We start with a nanobody and its target, a HicA family toxin from a type II toxin-antitoxin system of the Parcubacteria group. Every structure and every effect on binding that we will see is computed, and none has been measured.

Here is the target, possibly one domain of the full protein: MPEEDKIQRKELWRSLNNVRQGDWEKAGKRLGLDVFRYYGKGDHYVIRDPAYPDPSDYRGLITTVDKALNKISNQKIFKQILNCGIPEDNIWRALKMLK

And here is the starting nanobody: QVQLVESGGGLVQAGGSLRLSCAASRSDYRIFRAGWYRQAPGKQRELVADIRSDRSINYADSVKGRFTIARDNAKNTAYLQMNSLKPEDTAVYYCNAWLVNGLGLFLWGQGTQVTVSS

In silico complex, binder last:
């Protein structure tokens, strides 16, 4: 990876404090993931691996996206999506943070 | 528009071998994660093997040592080499894949029949 791209990725990582719940909903859909809105104690979304289409199958859960997000929670969500095998830059593009 | 196309299924005697292929129908869609699942009549679809972008591989216990999953990035194709086939391997085999062309897309293939006679 070229040095200027490494600098850009560090800056993107620092900018995750600006990502909101709706941005994750849209990114999940752009990535081809299953995205569900869960009603209950506050609004949140569940992002699921489509290889596990049964919503009760715990193996399909990637992450939950709560309404109150900060940099740390956004970085956790990013890592959980990355861990399901999606390349890092596809996640940045789905967030509209990289072209 | 873009589809996953499975091939390589058929009828084979016990102890025989088959190689299944799973290819994207368009070259502008790149496979970065692929898996094989199978479904016998009256049973639920089950994982056989998957291969992820970091090259980690999972196998069902029932196929370990007999089946090998591989990915050929130049051909944009995933393969399942099936050796020492048994009648209980008889099923429709489905591939799935995560594809990218800017956006992500998750697809299942149409399925290919594997029949292992005793």
């Amino acid at each position: 990876m070229p040095e200027e791209d490494k600098i850009q990725r560090k800056e993107l990582w620092r900018s995750l404090n600006n990502v909101r719940q709706g941005d994750w909903e849209k990114a999940g859909k752009r990535l081809g993931l299953d995205v569900f809105r869960y009603y209950g104690k506050g609004d949140h979304y569940v992002i699921r691996d489509p290889a596990y289409p049964d919503p009760s199958d715990y193996r399909g859960l990637i992450t939950t996206v709560d309404k109150a997000l900060n940099k740390i929670s956004n970085q956790k969500i990013f890592k959980q999506i990355l861990n399901c095998g999606i390349p890092e830059d596809n996640i940045w593009r789905a967030l509209k943070m990289l072209k | 528009q873009v589809q996953l196309v499975e091939s390589g299924g058929g009828l084979v005697q016990a102890g025989g071998s088959l190689r299944l292929s799973c290819a994207a129908s368009r070259s502008d869609y790149r496979i970065f994660r692929a898996g094989w699942y199978r479904q016998a009549p009256g049973k639920q679809r089950e994982l056989v093997a998957d291969i992820r972008s970091d090259r980690s591989i999972n196998y069902a216990d029932s196929v370990k040592g007999r089946f090998t999953i591989a990915r050929d990035n130049a051909k944009n194709t995933a393969y399942l080499q099936m050796n020492s086939l048994k009648p209980e391997d008889t099923a429709v085999y489905y591939c799935n894949a995560w594809l990218v062309n800017g956006l992500g897309l998750f697809l299942w293939g149409q399925g290919t029949q594997v029949t292992v006679s005793s």

We number residues sequentially along each chain, without an antibody numbering scheme. How does this nanobody sit on the toxin? The modelling finds no placement it can trust, so we begin without contacts to guide us. Each variant is made from the best design so far and compared with it.

## Variant 1

R33E+S53F+G104P+F106V is predicted to be deleterious. It touches all three binding loops, reversing a charge in CDR1, adding a ring in CDR2, and stiffening CDR3 while removing a ring there. Neither design has a reliable placement, so contacts cannot tell us which change matters.

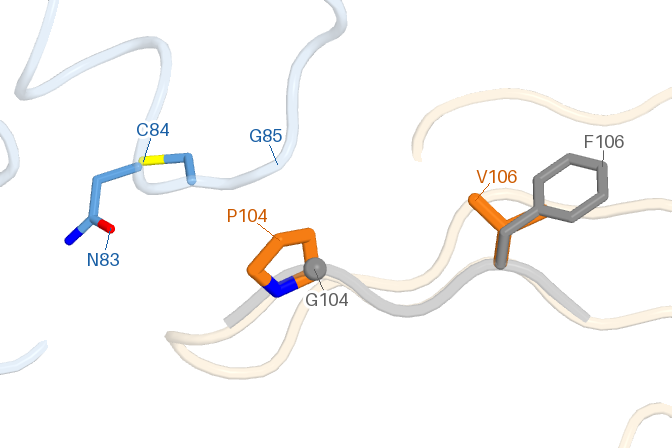
G104P and F106V near target N83, C84 and G85, with the old binder laid onto the new pose, old side chains in gray, new ones in orange and target residues in blue. The close-ups each come from a single predicted structure, whose polar contacts are dashed; the text follows the consensus of the predictions, so the two can differ.

## Variant 2

With R52G+S53P+L105I+F106L, the predicted effect is negative. CDR2 loses a positive charge and gains a flexible glycine beside a rigid proline, while CDR3 again gives up an aromatic ring. The binder still finds no definite site.

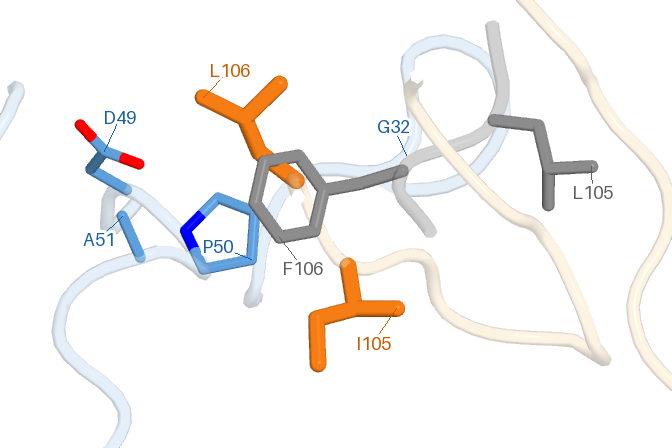
F106L and L105I with target G32, D49, P50 and A51.

## Variant 3

R52G+G104A is computed to be unfavorable. The CDR2 arginine goes, and a CDR3 glycine gains a methyl group. With the placement still uncertain, we cannot separate their effects.

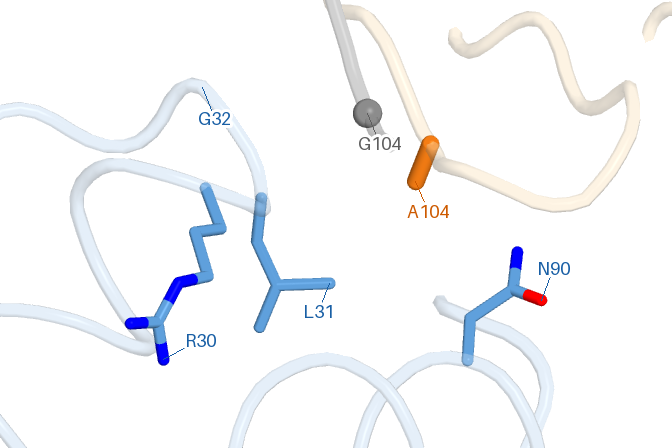
G104A with target R30, L31, G32 and N90.

## Variant 4

Next comes F32Y+G104D, and the modelled interface deteriorates. Both mutations add polarity, a hydroxyl in CDR1 and a negative charge in CDR3, but there are no dependable contacts to explain the result.

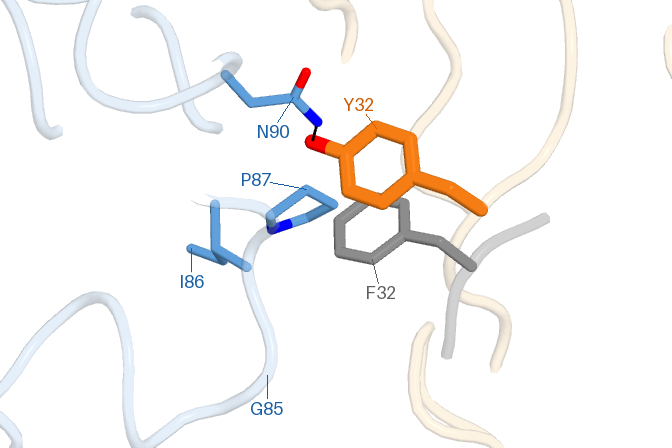
F32Y with target G85, I86, P87 and N90.

## Variant 5

G104S on its own is predicted to be neutral. A small polar side chain at this CDR3 position leaves the binder as unsettled as glycine does.

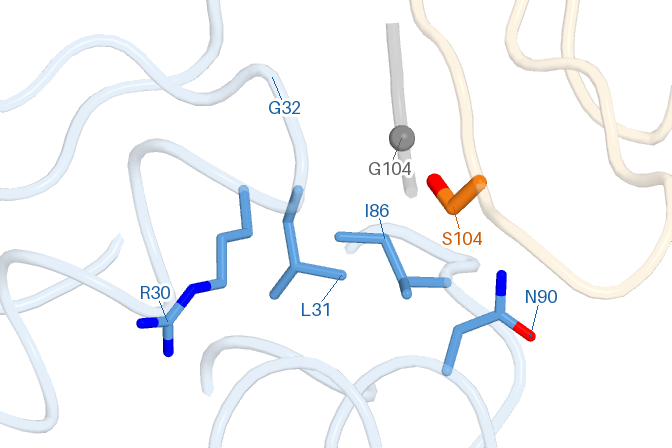
G104S with target R30, L31, G32, I86 and N90.

## Variant 6

For N96V, the prediction is essentially unchanged. Trading an amide for a hydrophobic branch at the base of CDR3 gives no clear docking arrangement, and the starting sequence remains the best design so far.

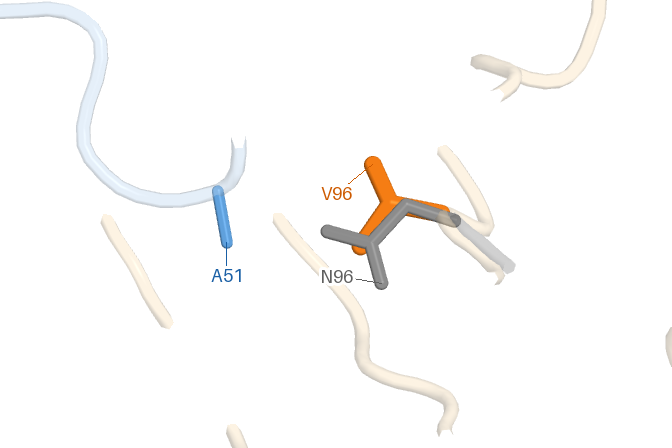
N96V with target A51.

## Variant 7

W98F+G104A is predicted to be beneficial, and now the nanobody settles onto a definite site. Both mutations are in CDR3. The binder's F98 lies against target L33, P50 and I86, while its A104 rests on target L31.

These are all nonpolar partners. A plausible reading is that phenylalanine fits this patch better than the bulkier tryptophan, while alanine adds a small hydrophobic contact and restrains the loop. But neither mutation is tested alone, and G104A also appeared in the unfavorable pairing with R52G, so the credit belongs to the pair. We carry both forward.

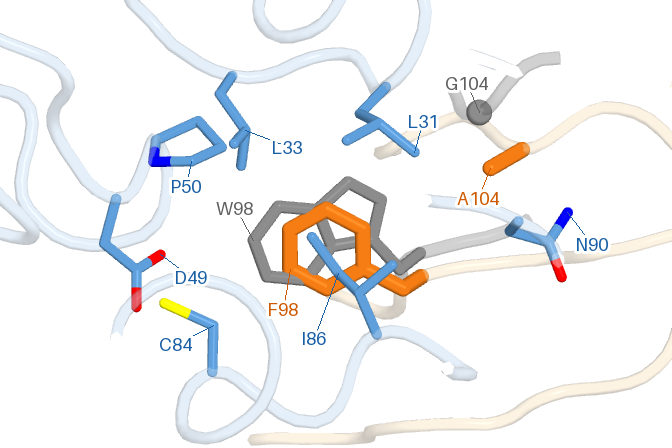
W98F and G104A with target L31, L33, D49, P50, C84, I86 and N90.

## Variant 8

R33T+R52L+S53Q+F98I is computed to be strongly unfavorable, and the defined placement disappears. Look at what the original residues do. In CDR1, the binder's R33 forms a salt bridge with target D49 and a hydrogen bond to the backbone of C84. In CDR2, its R52 hydrogen-bonds to the backbone of target N83, while S53 only grazes target G85.

Threonine and leucine cannot reproduce those long, charged reaches, and isoleucine lacks the flat face of F98. Any of these losses could contribute.

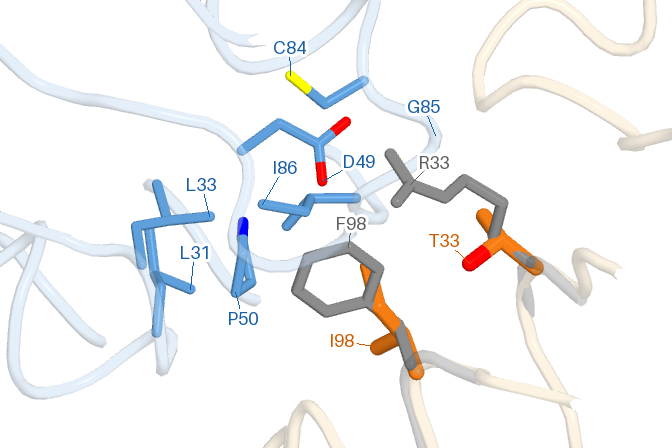
F98I and R33T with target L31, L33, D49, P50, C84, G85 and I86, the variant laid onto the earlier design's pose.

## Variant 9

With F98L alone, the predicted effect is negative. The ring that covered target L33, P50 and I86 is gone, and the binder can no longer be placed reliably. Leucine is hydrophobic too, so hydrophobicity is apparently not enough: the patch seems to need the size and flat shape of phenylalanine. We keep F98.

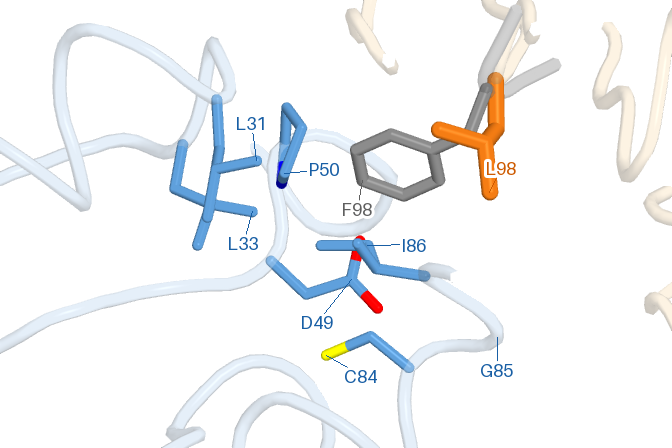
F98L with target L31, L33, D49, P50, C84, G85 and I86.

## Variant 10

The modelled interface deteriorates sharply with F98T+V100I. Threonine puts a short, polar side chain where the ring met the target's nonpolar patch, and isoleucine enlarges a CDR3 valine that leaned on target N90. Again the placement is lost. After F98L, we suspect the missing ring, though V100I may add to the cost.

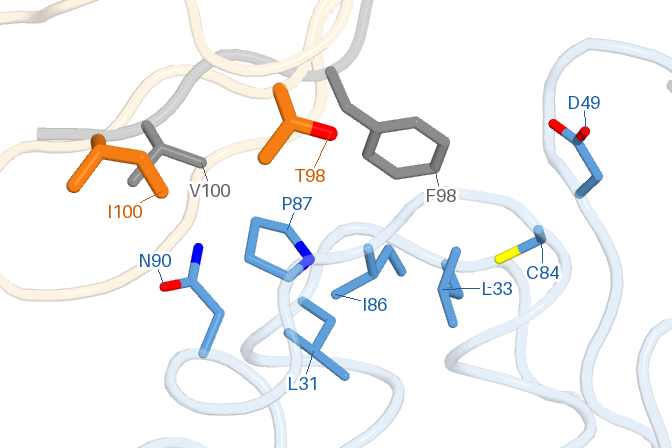
F98T and V100I with target L31, L33, D49, C84, I86, P87 and N90.

## Variant 11

L105V+F106M is predicted to be highly deleterious. In the best design so far, the binder's L105 just brushes target L31, whereas F106 sits against target P50 and A51. The variant has no settled position. Aromatic rings stack well on proline, so a flexible methionine may be a poor substitute, although the shorter residue at 105 could also matter.

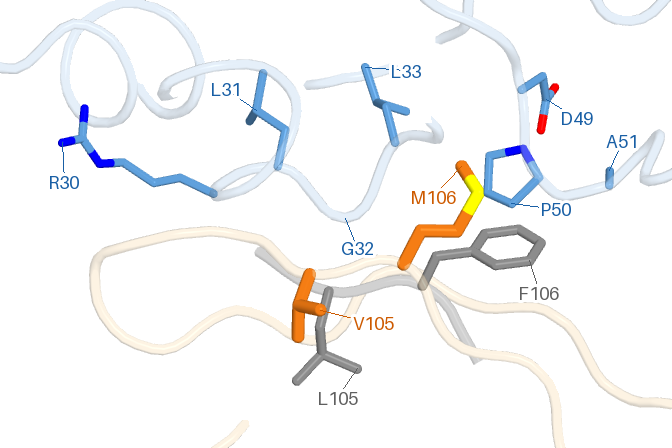
F106M and L105V with target R30, L31, G32, L33, D49, P50 and A51.

## Variant 12

S56N is computed to be strongly favorable. The serine, in CDR2, has no consistent contact with the toxin. Asparagine reaches a little farther and hydrogen-bonds to the backbone of target N83, a helix residue.

Now watch the binder's arginines. R52 gives up its own bond to that backbone and forms a salt bridge with target D49, and R33 gains close contact with target C84. It looks as though asparagine takes over one job and frees R52 for another, leaving both arginines on the same acidic residue. Here a single mutation accounts for the gain, and we carry it forward.

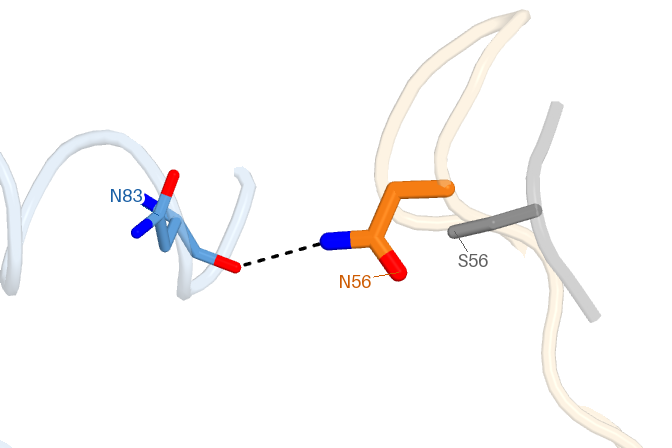
S56N with target N83.

## Variant 13

For V100F+F106L, the predicted effect is large and negative. A bulky ring replaces a valine that now only skims target N90, and leucine replaces the ring lying on target P50 and A51. The binder loses its defined position. This fits a need for phenylalanine at 106, but crowding at 100 is also possible.

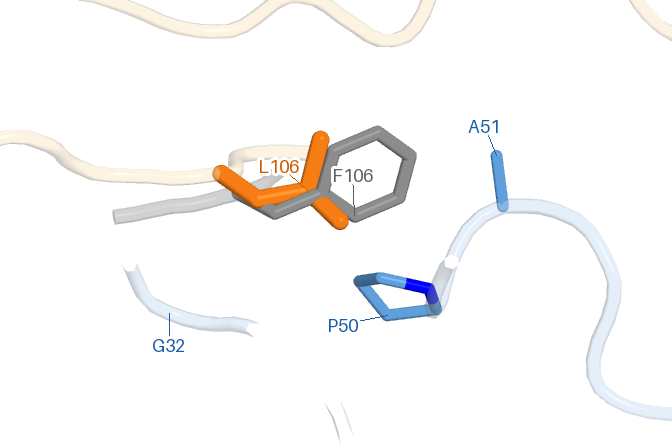
F106L with target G32, P50 and A51.

## Variant 14

F32K+R33L+N56L+F98E is predicted to be severely deleterious, and no credible placement survives. Charges replace the binder's F32, which rested on target P87, and its F98, which covered target L33, P50 and I86. Meanwhile, leucines replace the side chains that bonded to target D49 and the backbones of C84 and N83. The chemistry looks mismatched in both directions, with charged groups offered to nonpolar surfaces and hydrocarbon offered to polar partners.

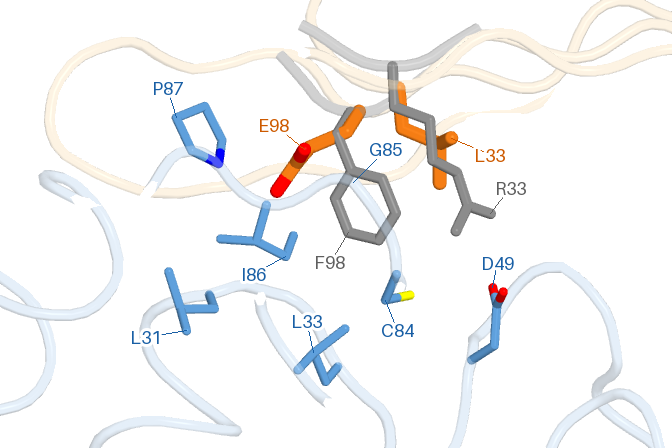
F98E and R33L with target L31, L33, D49, C84, G85, I86 and P87, the variant laid onto the earlier design's pose.

## Variant 15

With F32M+R33T, the modelled interface deteriorates markedly. Although only CDR1 changes, the whole placement becomes uncertain. Methionine removes the ring from target P87, and threonine is uncharged and probably too short to bridge target D49 and C84 as arginine does. Every variant lacking R33 has fared worse, though always with other mutations alongside.

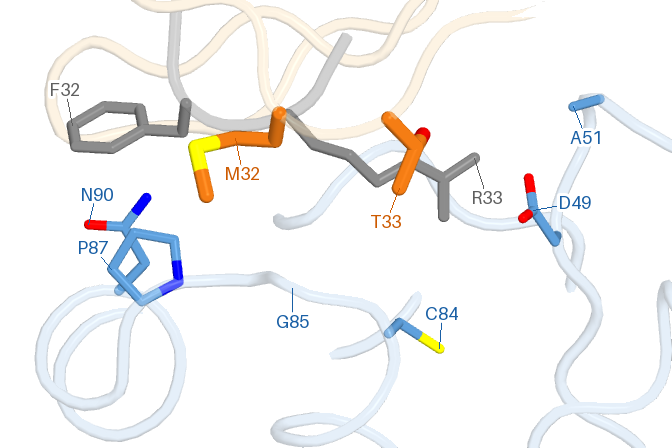
R33T and F32M with target D49, A51, C84, G85, P87 and N90.

## Variant 16

L103F is predicted to be neutral. Neither leucine nor phenylalanine at this CDR3 position makes lasting contact with the target, which may be why the swap matters so little. We stay with leucine.

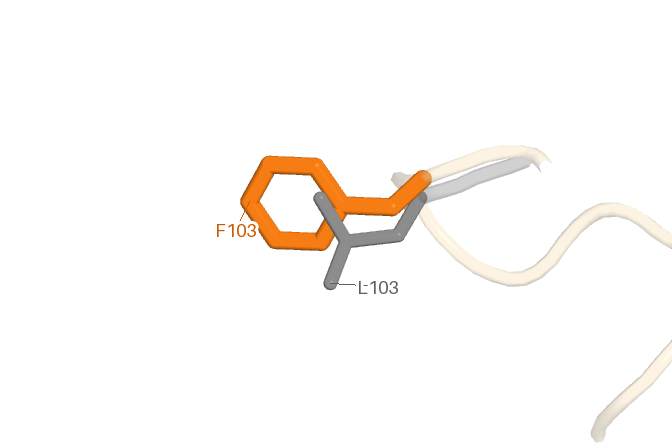
L103F, with no target residue close enough to be drawn.

## Variant 17

For D54E+L99V, the predicted effect is positive. Yet neither position, 54 in CDR2 or 99 in CDR3, engages the target consistently before or after. The gains appear elsewhere: the binder's R33 now meets target G85, and its A104 makes a backbone-to-backbone hydrogen bond with target R30. The mutations may adjust how the loops sit, but the contacts do not show how, or which is responsible. Both go forward.

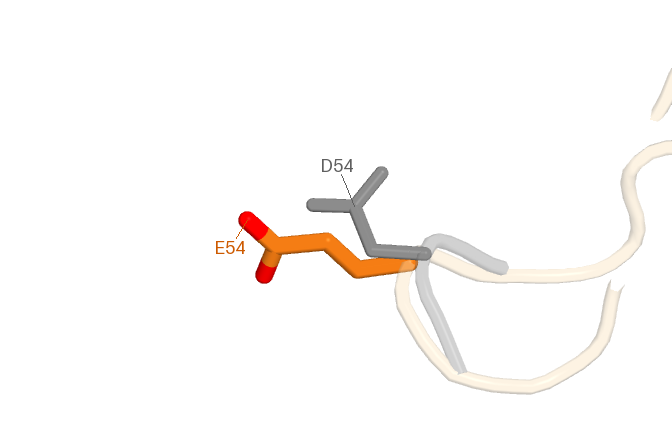
D54E, with no target residue close enough to be drawn.

## Variant 18

With R30S+I31M+L103F+L105I, the modelled interface improves. The binder's positions 30 and 31, in CDR1, have no sustained target contact in either form. In CDR3, L103 has by now come to lie against the target's R30, and F103 keeps that contact. I105 lightly touches target G32, where leucine had no regular partner, and F98 extends its contact to G32 as well.

We might infer that CDR3 fits more snugly, perhaps with the new ring lying along the target's arginine. But L103F alone was neutral in an earlier background, and we cannot single out any one mutation. All four are kept.

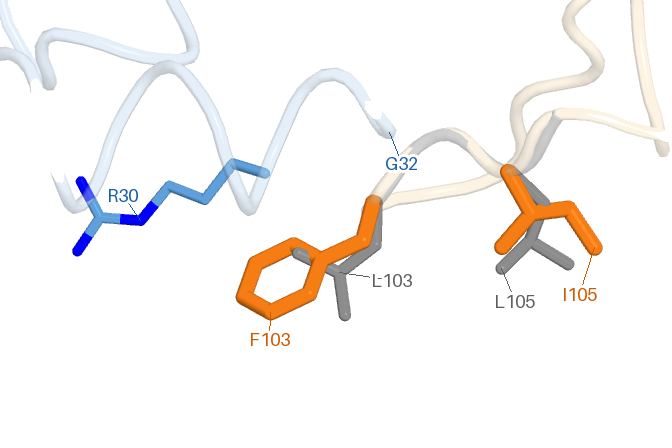
L103F and L105I with target R30 and G32.

## What this target asks for

That last variant is the best design overall: QVQLVESGGGLVQAGGSLRLSCAASRSDYSMFRAGWYRQAPGKQRELVADIRSERNINYADSVKGRFTIARDNAKNTAYLQMNSLKPEDTAVYYCNAFVVNGFAIFLWGQGTQVTVSS

It carries R30S+I31M+D54E+S56N+W98F+L99V+L103F+G104A+L105I. Its predicted binding is far better than that of the start, and its interface is modelled with confidence.

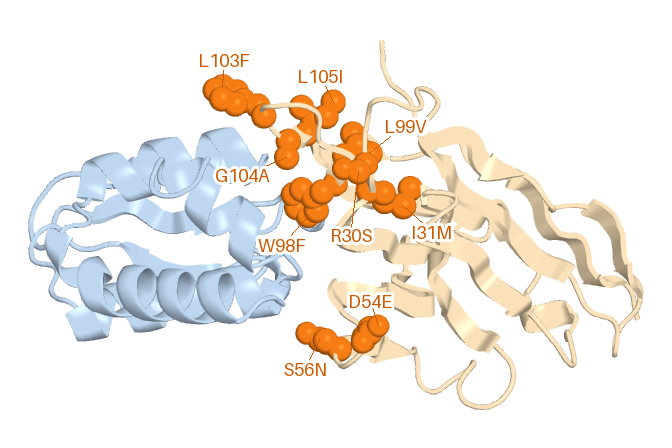
The whole final complex, with the target in pale blue, the binder in pale orange and side chains that differ from the start as orange spheres.

So what do the predictions favor? First, phenylalanines on the target's nonpolar loop surfaces. The binder's F98 covers target G32, L33, P50 and I86, its F106 lies on P50 and A51, and its F32 meets I86 and P87. The evidence is most direct at 98, where even leucine falls short. Framework Y37, never varied here, adds packing and a hydrogen bond with target Y52.

Second, they favor polar side chains with the right reach. The binder's R33 and R52 both form salt bridges with target D49 and lie against C84, with R33 also bonding to the C84 backbone. An asparagine at binder position 56 reaches the backbone of target N83.

Third, they favor a close fit of CDR3 at the end of a target helix. The binder's small A104 rests on target L31 and makes backbone hydrogen bonds with R30 and G32, while F103 lies against R30.

The predictions argue against trading the rings at 32, 98 and 106 for aliphatic or charged side chains, and against removing the arginines at 33 and 52, although most of those warnings come from combined mutations. What they favor is aromatic cover for the target's nonpolar patch, positive charge at its D49, and hydrogen bonds to its exposed backbone.